# Reading a Nanobody Interface on a J Domain-Containing Protein

Target, a J domain-containing protein from Alphaproteobacteria: MNVNNPFDLFGLKPQLNINSAALDKAFQRLQLLCHPDKHICPVEKQAARSLSAKISTLYSELKTPLGCLNAILKLHNLDCIENLSKTLNNMDTMQEVFSMQEKLMDLKFNNDCEGIKQLDAAVKERITDIESLFILAHEHNHIQDLKQQAIRFSYFFKFYKSIG

Starting binder, a nanobody numbered sequentially along the chain: QVQLQESGGGLVQAGGSLRLSCAASGTLRKPNVMGWYRQAPGKEREFVATISNYGDTIYADSVKGRFTISRDNAKNTVYLQMNSLKPEDTAVYYCAVYELVRSADGPGSWYWGQGTQVTVSS

Computed backbone of the complex, before any changes:
């Protein structure tokens, strides 16, 4: 059991949008294995409580796309996206997101509900495309590409959460 | 099952150009990344270039500025324009596709072509 890689611990492939049923099933299994009532020795009981608390923390992290993103960055000894974004940028992505933000404002001003649905779908496709590039960079240990895709993902994901 | 067929390899003089293409048969799930990898004799397979469904590209440092990857999503075909070729570019070039698969369906899928030989003579 490798608690330093939360995906290994949960029996999941590295990814940014984990199926909630699969995550919940893995979490319940791990919590049953670590239940303190399975142990008589006080040292073992305390170790089980500590591991159970860590599993709960990692579960909360893996429930969100940004949490998964940060978990993968940590596997490469990189800082979280919030800190990386302070020192790194992607000008093309910033311009692309800005253009989409302006389009969204126009669509909302005109009450164009179909246009908003189309933009939402387009942003979802962009995000899943970036996820593929991020996971591929992770698998190839391409650190510079990994950082850039992480920043791109965070920009689009934050914009996506603002549609609505 | 996705099957990949490369074409466009051959012998070329240093400084010359070649264009590789690779057509995927069958249904590709989105999102996917198409790309090119190469293997010189006695070396491990190395990354050359990839392109996403949206057209985002990544290049190995050794080919940046000389090679251009592109794709035609309607034809499920990826291209590699190789300019300013060097003897060091001599390798078997493999077409690859990566399909991202969510955890409920298991791991992501890699598909590989048979490879096409590129030989750059001095």
């Amino acid at each position: 059991m490798n608690v330093n890689n939360p995906f290994d611990l949960f029996g999941l492939k590295p990814q940014l949008n984990i199926n909630s049923a699969a995550l919940d099933k893995a979490f319940q299994r791990l919590q049953l294995l670590c239940h303190p009532d399975k142990h008589i020795c006080p040292v073992e009981k305390q170790a089980a409580r500590s591991l159970s608390a860590k599993i709960s923390t990692l579960y909360s992290e893996l429930k969100t796309p940004l949490g998964c993103l940060n978990a993968i960055l940590k596997l490469h000894n990189l800082d979280c996206i919030e800190n990386l974004s302070k020192t790194l940028n992607n000008m093309d992505t910033m311009q692309e997101v800005f253009s989409m933000q302006e389009k969204l404002m126009d669509l909302k001003f005109n009450n164009d509900c179909e246009g908003i649905k189309q933009l939402d779908a387009a942003v979802k496709e962009r995000i899943t495309d970036i996820e593929s590039l991020f996971i591929l960079a992770h698998e190839h240990n391409h650190i510079q590409d990994l950082k850039q895709q992480a920043i791109r993902f965070s920009y689009f994901f934050k914009f996506y959460k603002s549609i609505g | 099952q996705v099957q990949l067929q490369e074409s466009g390899g051959g012998l070329v003089q240093a400084g010359g150009s070649l264009r590789l293409s690779c057509a995927a048969s069958g249904t590709l799930r989105k999102p996917n990344v198409m790309g090119w990898y190469r293997q010189a004799p006695g070396k491990e397979r190395e990354f050359v270039a990839t392109i996403s469904n949206y057209g985002d590209t990544i290049y190995a440092d050794s080919v940046k500025g000389r090679f251009t990857i592109s794709r035609d999503n309607a034809k499920n075909t990826v291209y590699l324009q190789m300019n300013s070729l060097k003897p060091e570019d001599t390798a078997v070039y493999y077409c690859a596709v990566y399909e991202l698969v969510r955890s409920a369906d298991g791991p992501g899928s890699w598909y590989w072509g048979q490879g096409t030989q590129v030989t750059v003579s001095s």

Every structure and every outcome described here was computed; none was measured in an assay.

## The CDR1 loop

The first mutant changed Pro31 to Asn, in the binder's CDR1 loop. The starting design had no dependable modelled placement on the target, so no contact could be assigned to Pro31. Proline is a compact, rigid residue whose side chain cannot form hydrogen bonds.

Once the Pro31 to Asn variant was considered, binding of the nanobody to the target was predicted to increase greatly relative to the starting design. It became the current lead. In the modelled complex, the Asn31 side chain hydrogen-bonded to the backbone of the target's Glu125 and rested against the target's Thr128. The likely reason is that a small polar side chain could satisfy a polar stretch of the target's surface that proline could not.

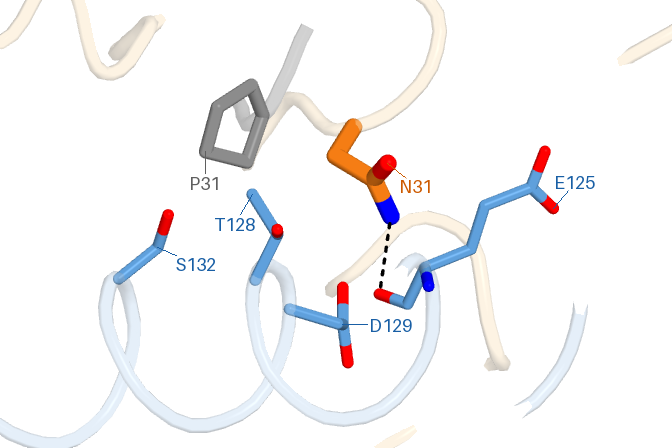
Close-up of Pro31 to Asn, with the old side chain in gray, the new one in orange and the target's Glu125, Thr128, Asp129 and Ser132 in blue. These views use one predicted model apiece and draw its polar contacts as dashes; the description keeps to bonds found in a majority of the models.

## The CDR3 loop and the tip of CDR2

The next mutant carried two mutations in CDR3: Tyr98 to Gly and Arg102 to Asn. In the current lead, Tyr98 lay against the target's Leu136. Arg102 did more varied work: it packed against the target's Asn17, hydrogen-bonded to Thr128 and formed a salt bridge with Glu131.

If I had to sum up Tyr98 to Gly with Arg102 to Asn in a word, it would be worse, and the predicted drop was large. The current lead stayed in place. The model no longer settled on a reliable placement, so no new contacts could be read. Together the mutations removed an aromatic ring and a positive charge, which probably explains the fall, but this mutant could not show which loss mattered more.

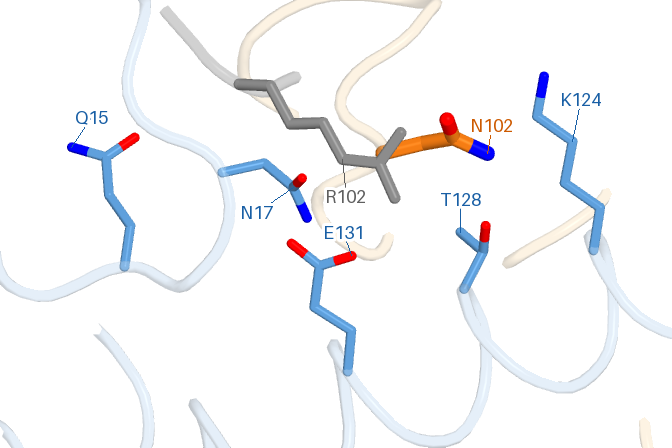
Close-up of Arg102 to Asn, laid onto the earlier design's pose, with the target's Gln15, Asn17, Lys124, Thr128 and Glu131.

Another double mutant paired Tyr54 to Leu, in CDR2, with Asp105 to Tyr, in CDR3. Tyr54 had packed against the target's Arg126 and Asp129, while Asp105 came only marginally near the target's Lys13.

Here is what Tyr54 to Leu with Asp105 to Tyr did to this binder: it kept predicted affinity about unchanged. The current lead was retained. Leu54 still covered Arg126 and Asp129 and also reached Glu125, and Tyr105 packed against the target's Leu12 and Ala22. Elsewhere, the binder's Lys30 and Asn31 lost their contacts with Glu125, and Arg102 lost its packing on Asn17. The new contacts may have roughly paid for the lost ones.

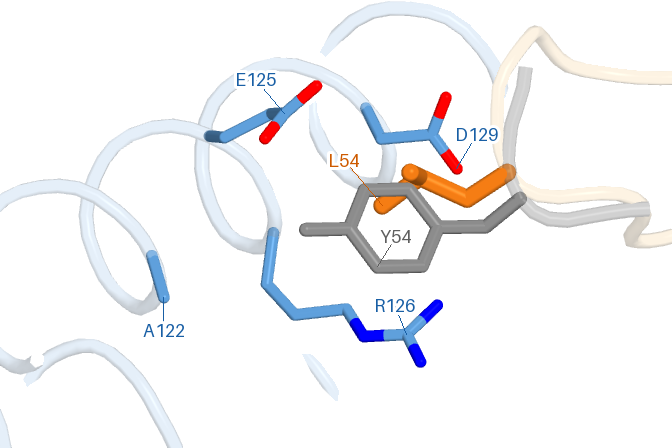
Close-up of Tyr54 to Leu, with the target's Ala122, Glu125, Arg126 and Asp129.

Tyr98 was then changed alone, to Arg. It was still the aromatic residue resting on the target's Leu136.

What Tyr98 to Arg did, basically, was reduce predicted binding, by a wide margin. The mutation was not carried forward. Again the model gave no trustworthy placement. Arginine is long enough to reach a surface, but it is charged and lacks an aromatic ring, so it was probably a poor substitute beside a greasy leucine. Because this was a single mutation, the predicted loss can be assigned to position 98.

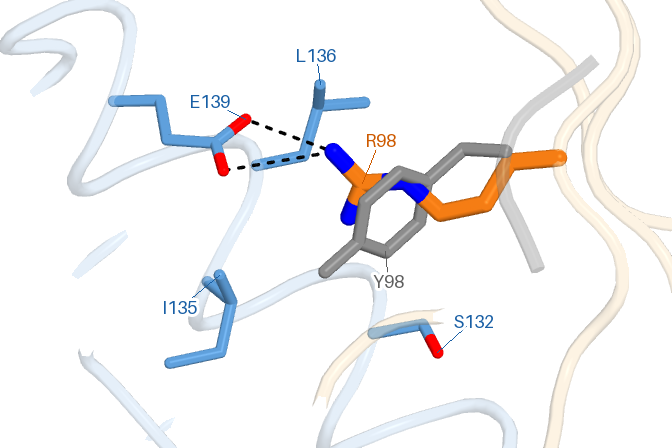
Close-up of Tyr98 to Arg, with the target's Ser132, Ile135, Leu136 and Glu139.

Farther along CDR3, Ala104 was changed to Thr. The alanine made only light contact with the target's Leu12, Asn19 and Ala22.

Once the Ala104 to Thr variant was considered, binding of the nanobody to the target was expected to decrease sharply relative to the current lead, which therefore stood. Thr104 packed against Ala22, but the whole modelled pose shifted, and the binder's Pro107 lost its contacts with the target's Gln15 and Ile135. The extra bulk of threonine may have been hard to fit here, disturbing the neighboring contacts.

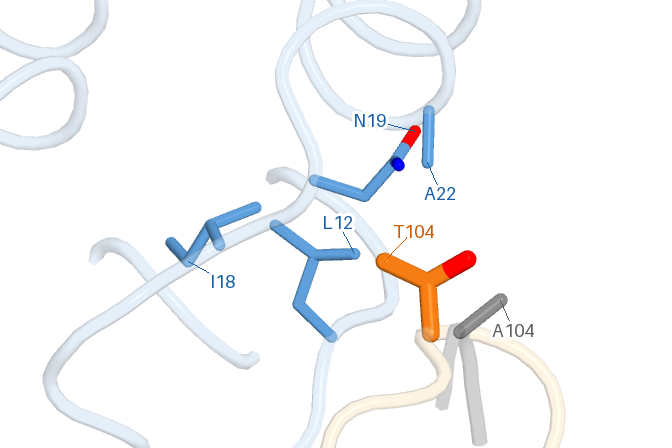
Close-up of Ala104 to Thr, with the target's Leu12, Ile18, Asn19 and Ala22.

## The charged center of CDR2 and the end of CDR3

Asp56, in CDR2, was changed to Asn. The aspartate formed salt bridges with two target arginines, Arg126 and Arg152, and packed against Leu133. It also sat near the target's Asp129, a neighbor of like charge.

If I had to sum up Asp56 to Asn in a word, it would be worse, with a large predicted loss. The current lead kept its aspartate. No reliable placement remained. Asparagine is close to aspartate in size but carries no charge, so the likely cause is the loss of the attraction to the two arginines. Easing the repulsion from Asp129 evidently did not make up for it in the prediction.

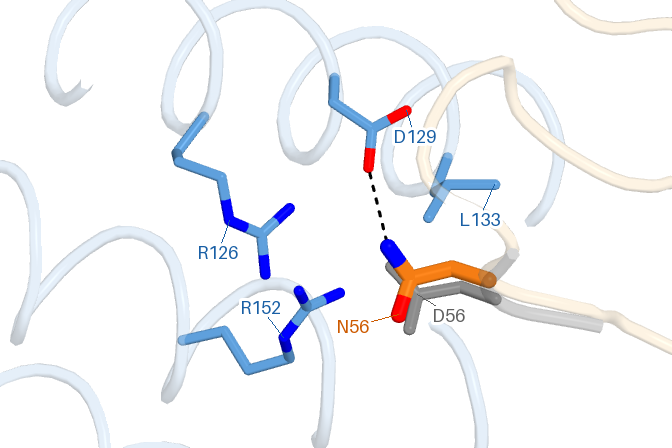
Close-up of Asp56 to Asn, with the target's Arg126, Asp129, Leu133 and Arg152.

Two CDR3 mutations came next: Gly106 to Ser and Trp110 to Tyr. Gly106 only brushed the target's Lys13 and Gln15. Trp110 packed against Leu136.

Here is what Gly106 to Ser with Trp110 to Tyr did to this binder: it raised predicted affinity, clearly though not dramatically. The double mutant became the current lead. Ser106 kept the same slight contacts as the glycine. Tyr110 still covered Leu136 and added a hydrogen bond to the target's Glu139. That new polar contact is a plausible source of the gain, although the two mutations were not tested apart.

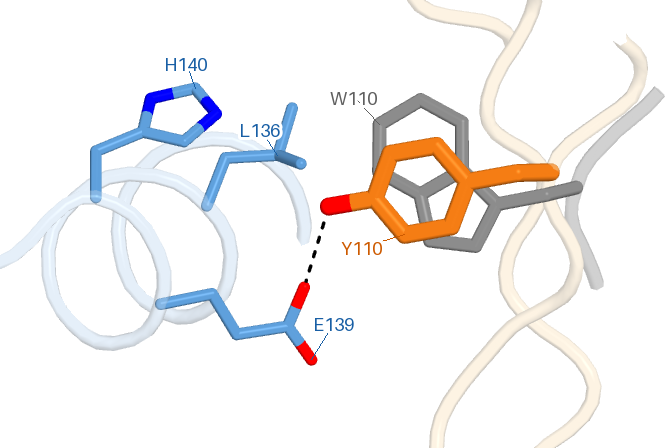
Close-up of Trp110 to Tyr, with the target's Leu136, Glu139 and His140.

In CDR2, Ile58 was changed to Met. The isoleucine packed against the target's Leu133 and Asp145.

What Ile58 to Met did, basically, was boost predicted binding, again by a clear step. Met58 joined the current lead. It packed against the same two target residues as before, while the binder's Asp61, farther along the chain, gained a hydrogen bond to the target's His142. Methionine is a longer, more flexible greasy side chain, which may have suited the site, but the contacts at position 58 do not themselves explain the improvement.

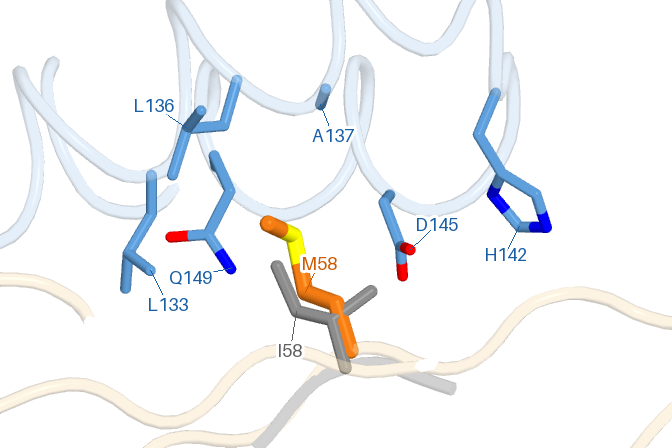
Close-up of Ile58 to Met, with the target's Leu133, Leu136, Ala137, His142, Asp145 and Gln149.

## The tyrosine and arginine of CDR3, and the floor of CDR2

Positions 98 and 102 were changed together once more, this time Tyr98 to Thr and Arg102 to Ile. In the current lead, Tyr98 packed against both Ser132 and Leu136 of the target, and Arg102 still held Asn17, Thr128 and Glu131.

Once the Tyr98 to Thr, Arg102 to Ile variant was considered, binding of the nanobody to the target was predicted to decrease greatly relative to the current lead, which was left unchanged. The modelled placement became unreliable. Threonine lacks the aromatic surface of tyrosine, and isoleucine cannot pair with the acidic Glu131. Either loss could have contributed.

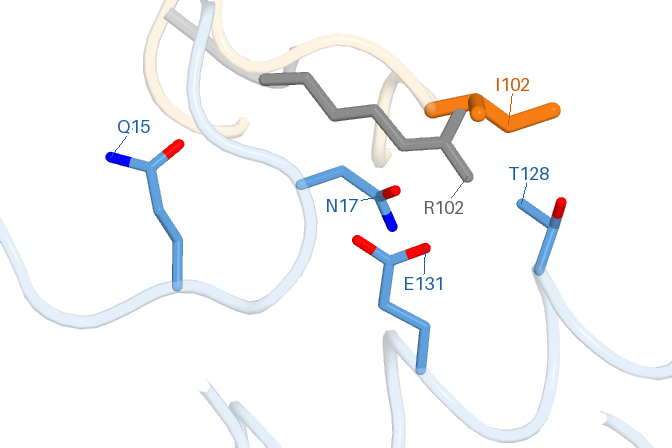
Close-up of Arg102 to Ile, laid onto the earlier design's pose, with the target's Gln15, Asn17, Thr128 and Glu131.

Ser52, in CDR2, was changed to Tyr. The serine hydrogen-bonded to the target's Asp129 and packed against Leu133.

If I had to sum up Ser52 to Tyr in a word, it would be worse, and by a large predicted margin. Ser52 stayed in the current lead. No dependable pose survived. Tyrosine also has a hydroxyl group, so polarity alone is an unlikely explanation; its much greater size probably did not fit where serine had.

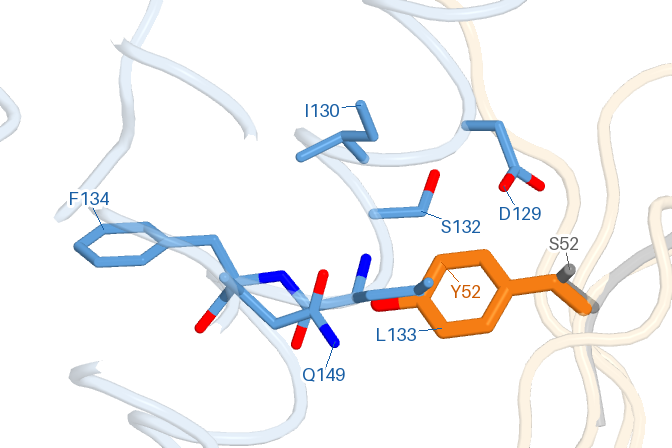
Close-up of Ser52 to Tyr, laid onto the earlier design's pose, with the target's Asp129, Ile130, Ser132, Leu133, Phe134 and Gln149.

Met58 was then changed to Tyr. The methionine was packing against Leu133 and Asp145 of the target.

Here is what Met58 to Tyr did to this binder: it lowered predicted affinity severely. The current lead kept Met58. The model lost its confident placement. Isoleucine and methionine had both been accommodated here, so a bulky, rigid ring was probably the problem.

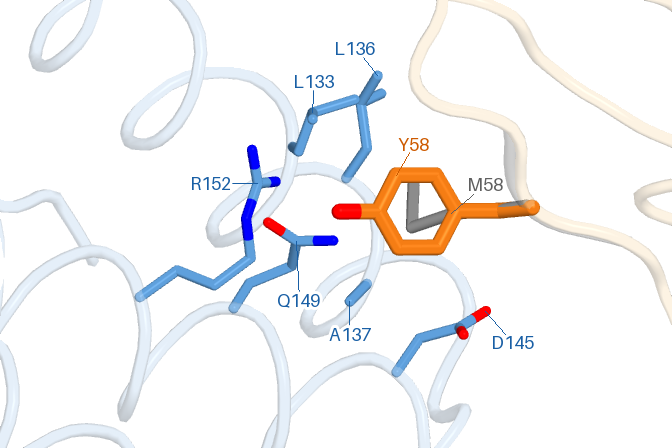
Close-up of Met58 to Tyr, laid onto the earlier design's pose, with the target's Leu133, Leu136, Ala137, Asp145, Gln149 and Arg152.

## Across the loops

A double mutant joined Asn31 to Asp, in CDR1, with Tyr98 to His, in CDR3. Asn31 hydrogen-bonded to the backbone of Glu125 and packed on Thr128; Tyr98 lay over Ser132 and Leu136.

What Asn31 to Asp with Tyr98 to His did, basically, was reduce predicted binding, plainly but less drastically than the other changes at position 98. The current lead was not replaced. Asp31 kept Thr128 but lost the hydrogen bond, and His98 kept only Leu136. The binder's Leu100 moved from Glu131 to Ile135 and Leu136, and Met58 gained Ala137, while Lys30 lost Glu125 and Arg102 lost its hydrogen bond to Thr128. A negative charge near Glu125 may have been unwelcome, but the shares of the two mutations remain unknown.

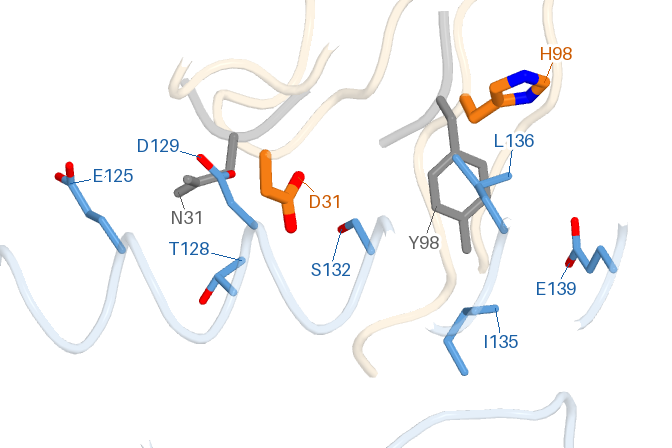
Close-up of Asn31 to Asp and Tyr98 to His, with the target's Glu125, Thr128, Asp129, Ser132, Ile135, Leu136 and Glu139.

Tyr59 to Leu, in CDR2, was combined with Ser106 to Asn, in CDR3. Both old residues sat at the margins: Tyr59 near the target's His142 and Asp145, Ser106 near Lys13 and Gln15.

Once the Tyr59 to Leu, Ser106 to Asn variant was considered, binding of the nanobody to the target was expected to stay about level with the current lead, which was retained. Leu59 kept the same faint contacts, and Asn106 had no lasting one. Pro107 gained packing on Lys13, while Lys30 lost Glu125. With so little contact at either site, a small effect is unsurprising.

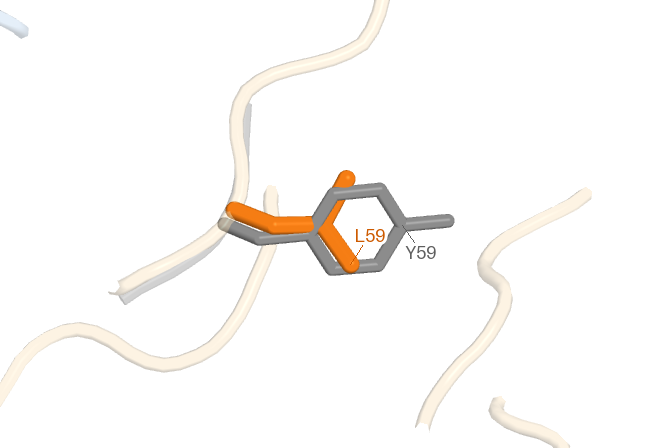
Close-up of Tyr59 to Leu, where no target residue lies close enough to be drawn.

Pro107, in CDR3, was changed to Ser. The proline packed against the target's Gln15 and Ile135.

If I had to sum up Pro107 to Ser in a word, it would be neutral, as far as the prediction could tell. Pro107 remained in the current lead. Ser107 kept Gln15 but gave up Ile135, as expected of a smaller, more polar side chain, and Lys30 lost its packing on Glu125. These losses apparently carried little weight.

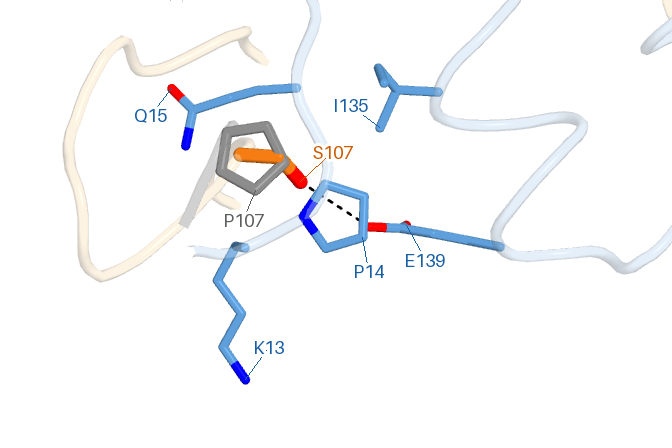
Close-up of Pro107 to Ser, with the target's Lys13, Pro14, Gln15, Ile135 and Glu139.

Another mutant combined two CDR2 mutations, Thr50 to Ile and Tyr54 to Met. Thr50 made slight contact with the target's His140. Tyr54 hydrogen-bonded to Glu125 and packed against Arg126 and Asp129.

Here is what Thr50 to Ile with Tyr54 to Met did to this binder: it left predicted affinity about unchanged. The current lead stood. Ile50 packed against Leu136, and Met54 covered Glu125, Arg126 and Asp129 without the hydrogen bond. Met58 gained Ala137, and the backbone of Tyr59 hydrogen-bonded to His142. In exchange, Val33 lost Leu133 and Arg102 lost its hydrogen bond to Thr128. Added greasy contact may have balanced the lost polar ones.

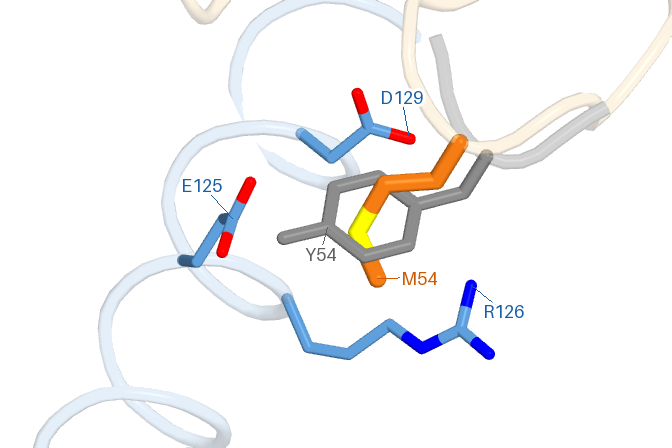
Close-up of Tyr54 to Met, with the target's Glu125, Arg126 and Asp129.

## The final design

The best design overall was the lead that carried Asn31, Met58, Ser106 and Tyr110. It was predicted to bind far better than the starting design, with a confidently modelled interface.

Final binder: QVQLQESGGGLVQAGGSLRLSCAASGTLRKNNVMGWYRQAPGKEREFVATISNYGDTMYADSVKGRFTISRDNAKNTVYLQMNSLKPEDTAVYYCAVYELVRSADSPGSYYWGQGTQVTVSS

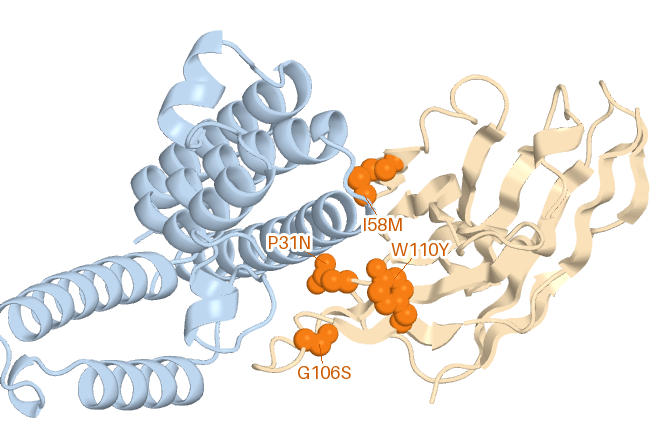
The whole final complex, with the target in pale blue, the binder in pale orange and the side chains that differ from the start as orange spheres.

## What this target wants from a binder

The predictions favor a binder that matches a mixed surface, where greasy patches around Leu133 and Leu136 lie among charged residues.

At position 98, they favor tyrosine over Leu136. Glycine, arginine and threonine all came with large predicted losses, though only arginine was tested alone; histidine fell less, alongside another change. Position 56 calls for a negative charge facing Arg126 and Arg152, and neutral asparagine was a poor stand-in. Arg102 looks valuable opposite Glu131, but it was only ever changed together with Tyr98, so its own weight is unproven.

Size matters in CDR2. The predictions favor a small polar residue at 52 and a flexible, greasy one at 58, with tyrosine avoided at both. In CDR3, small Ala104 is best left alone.

At position 31, asparagine suits the backbone of Glu125 far better than proline; aspartate is doubtful. Tyrosine at 110 is a reasonable choice for reaching both Leu136 and Glu139, though its benefit was never separated from that of Ser106.

Positions 54 and 107 appear more forgiving, as do the marginal sites 50, 59, 105 and 106, although most of these were changed only in pairs. They are sensible places to explore further, while the tyrosine at 98 and the aspartate at 56 are the ones to protect.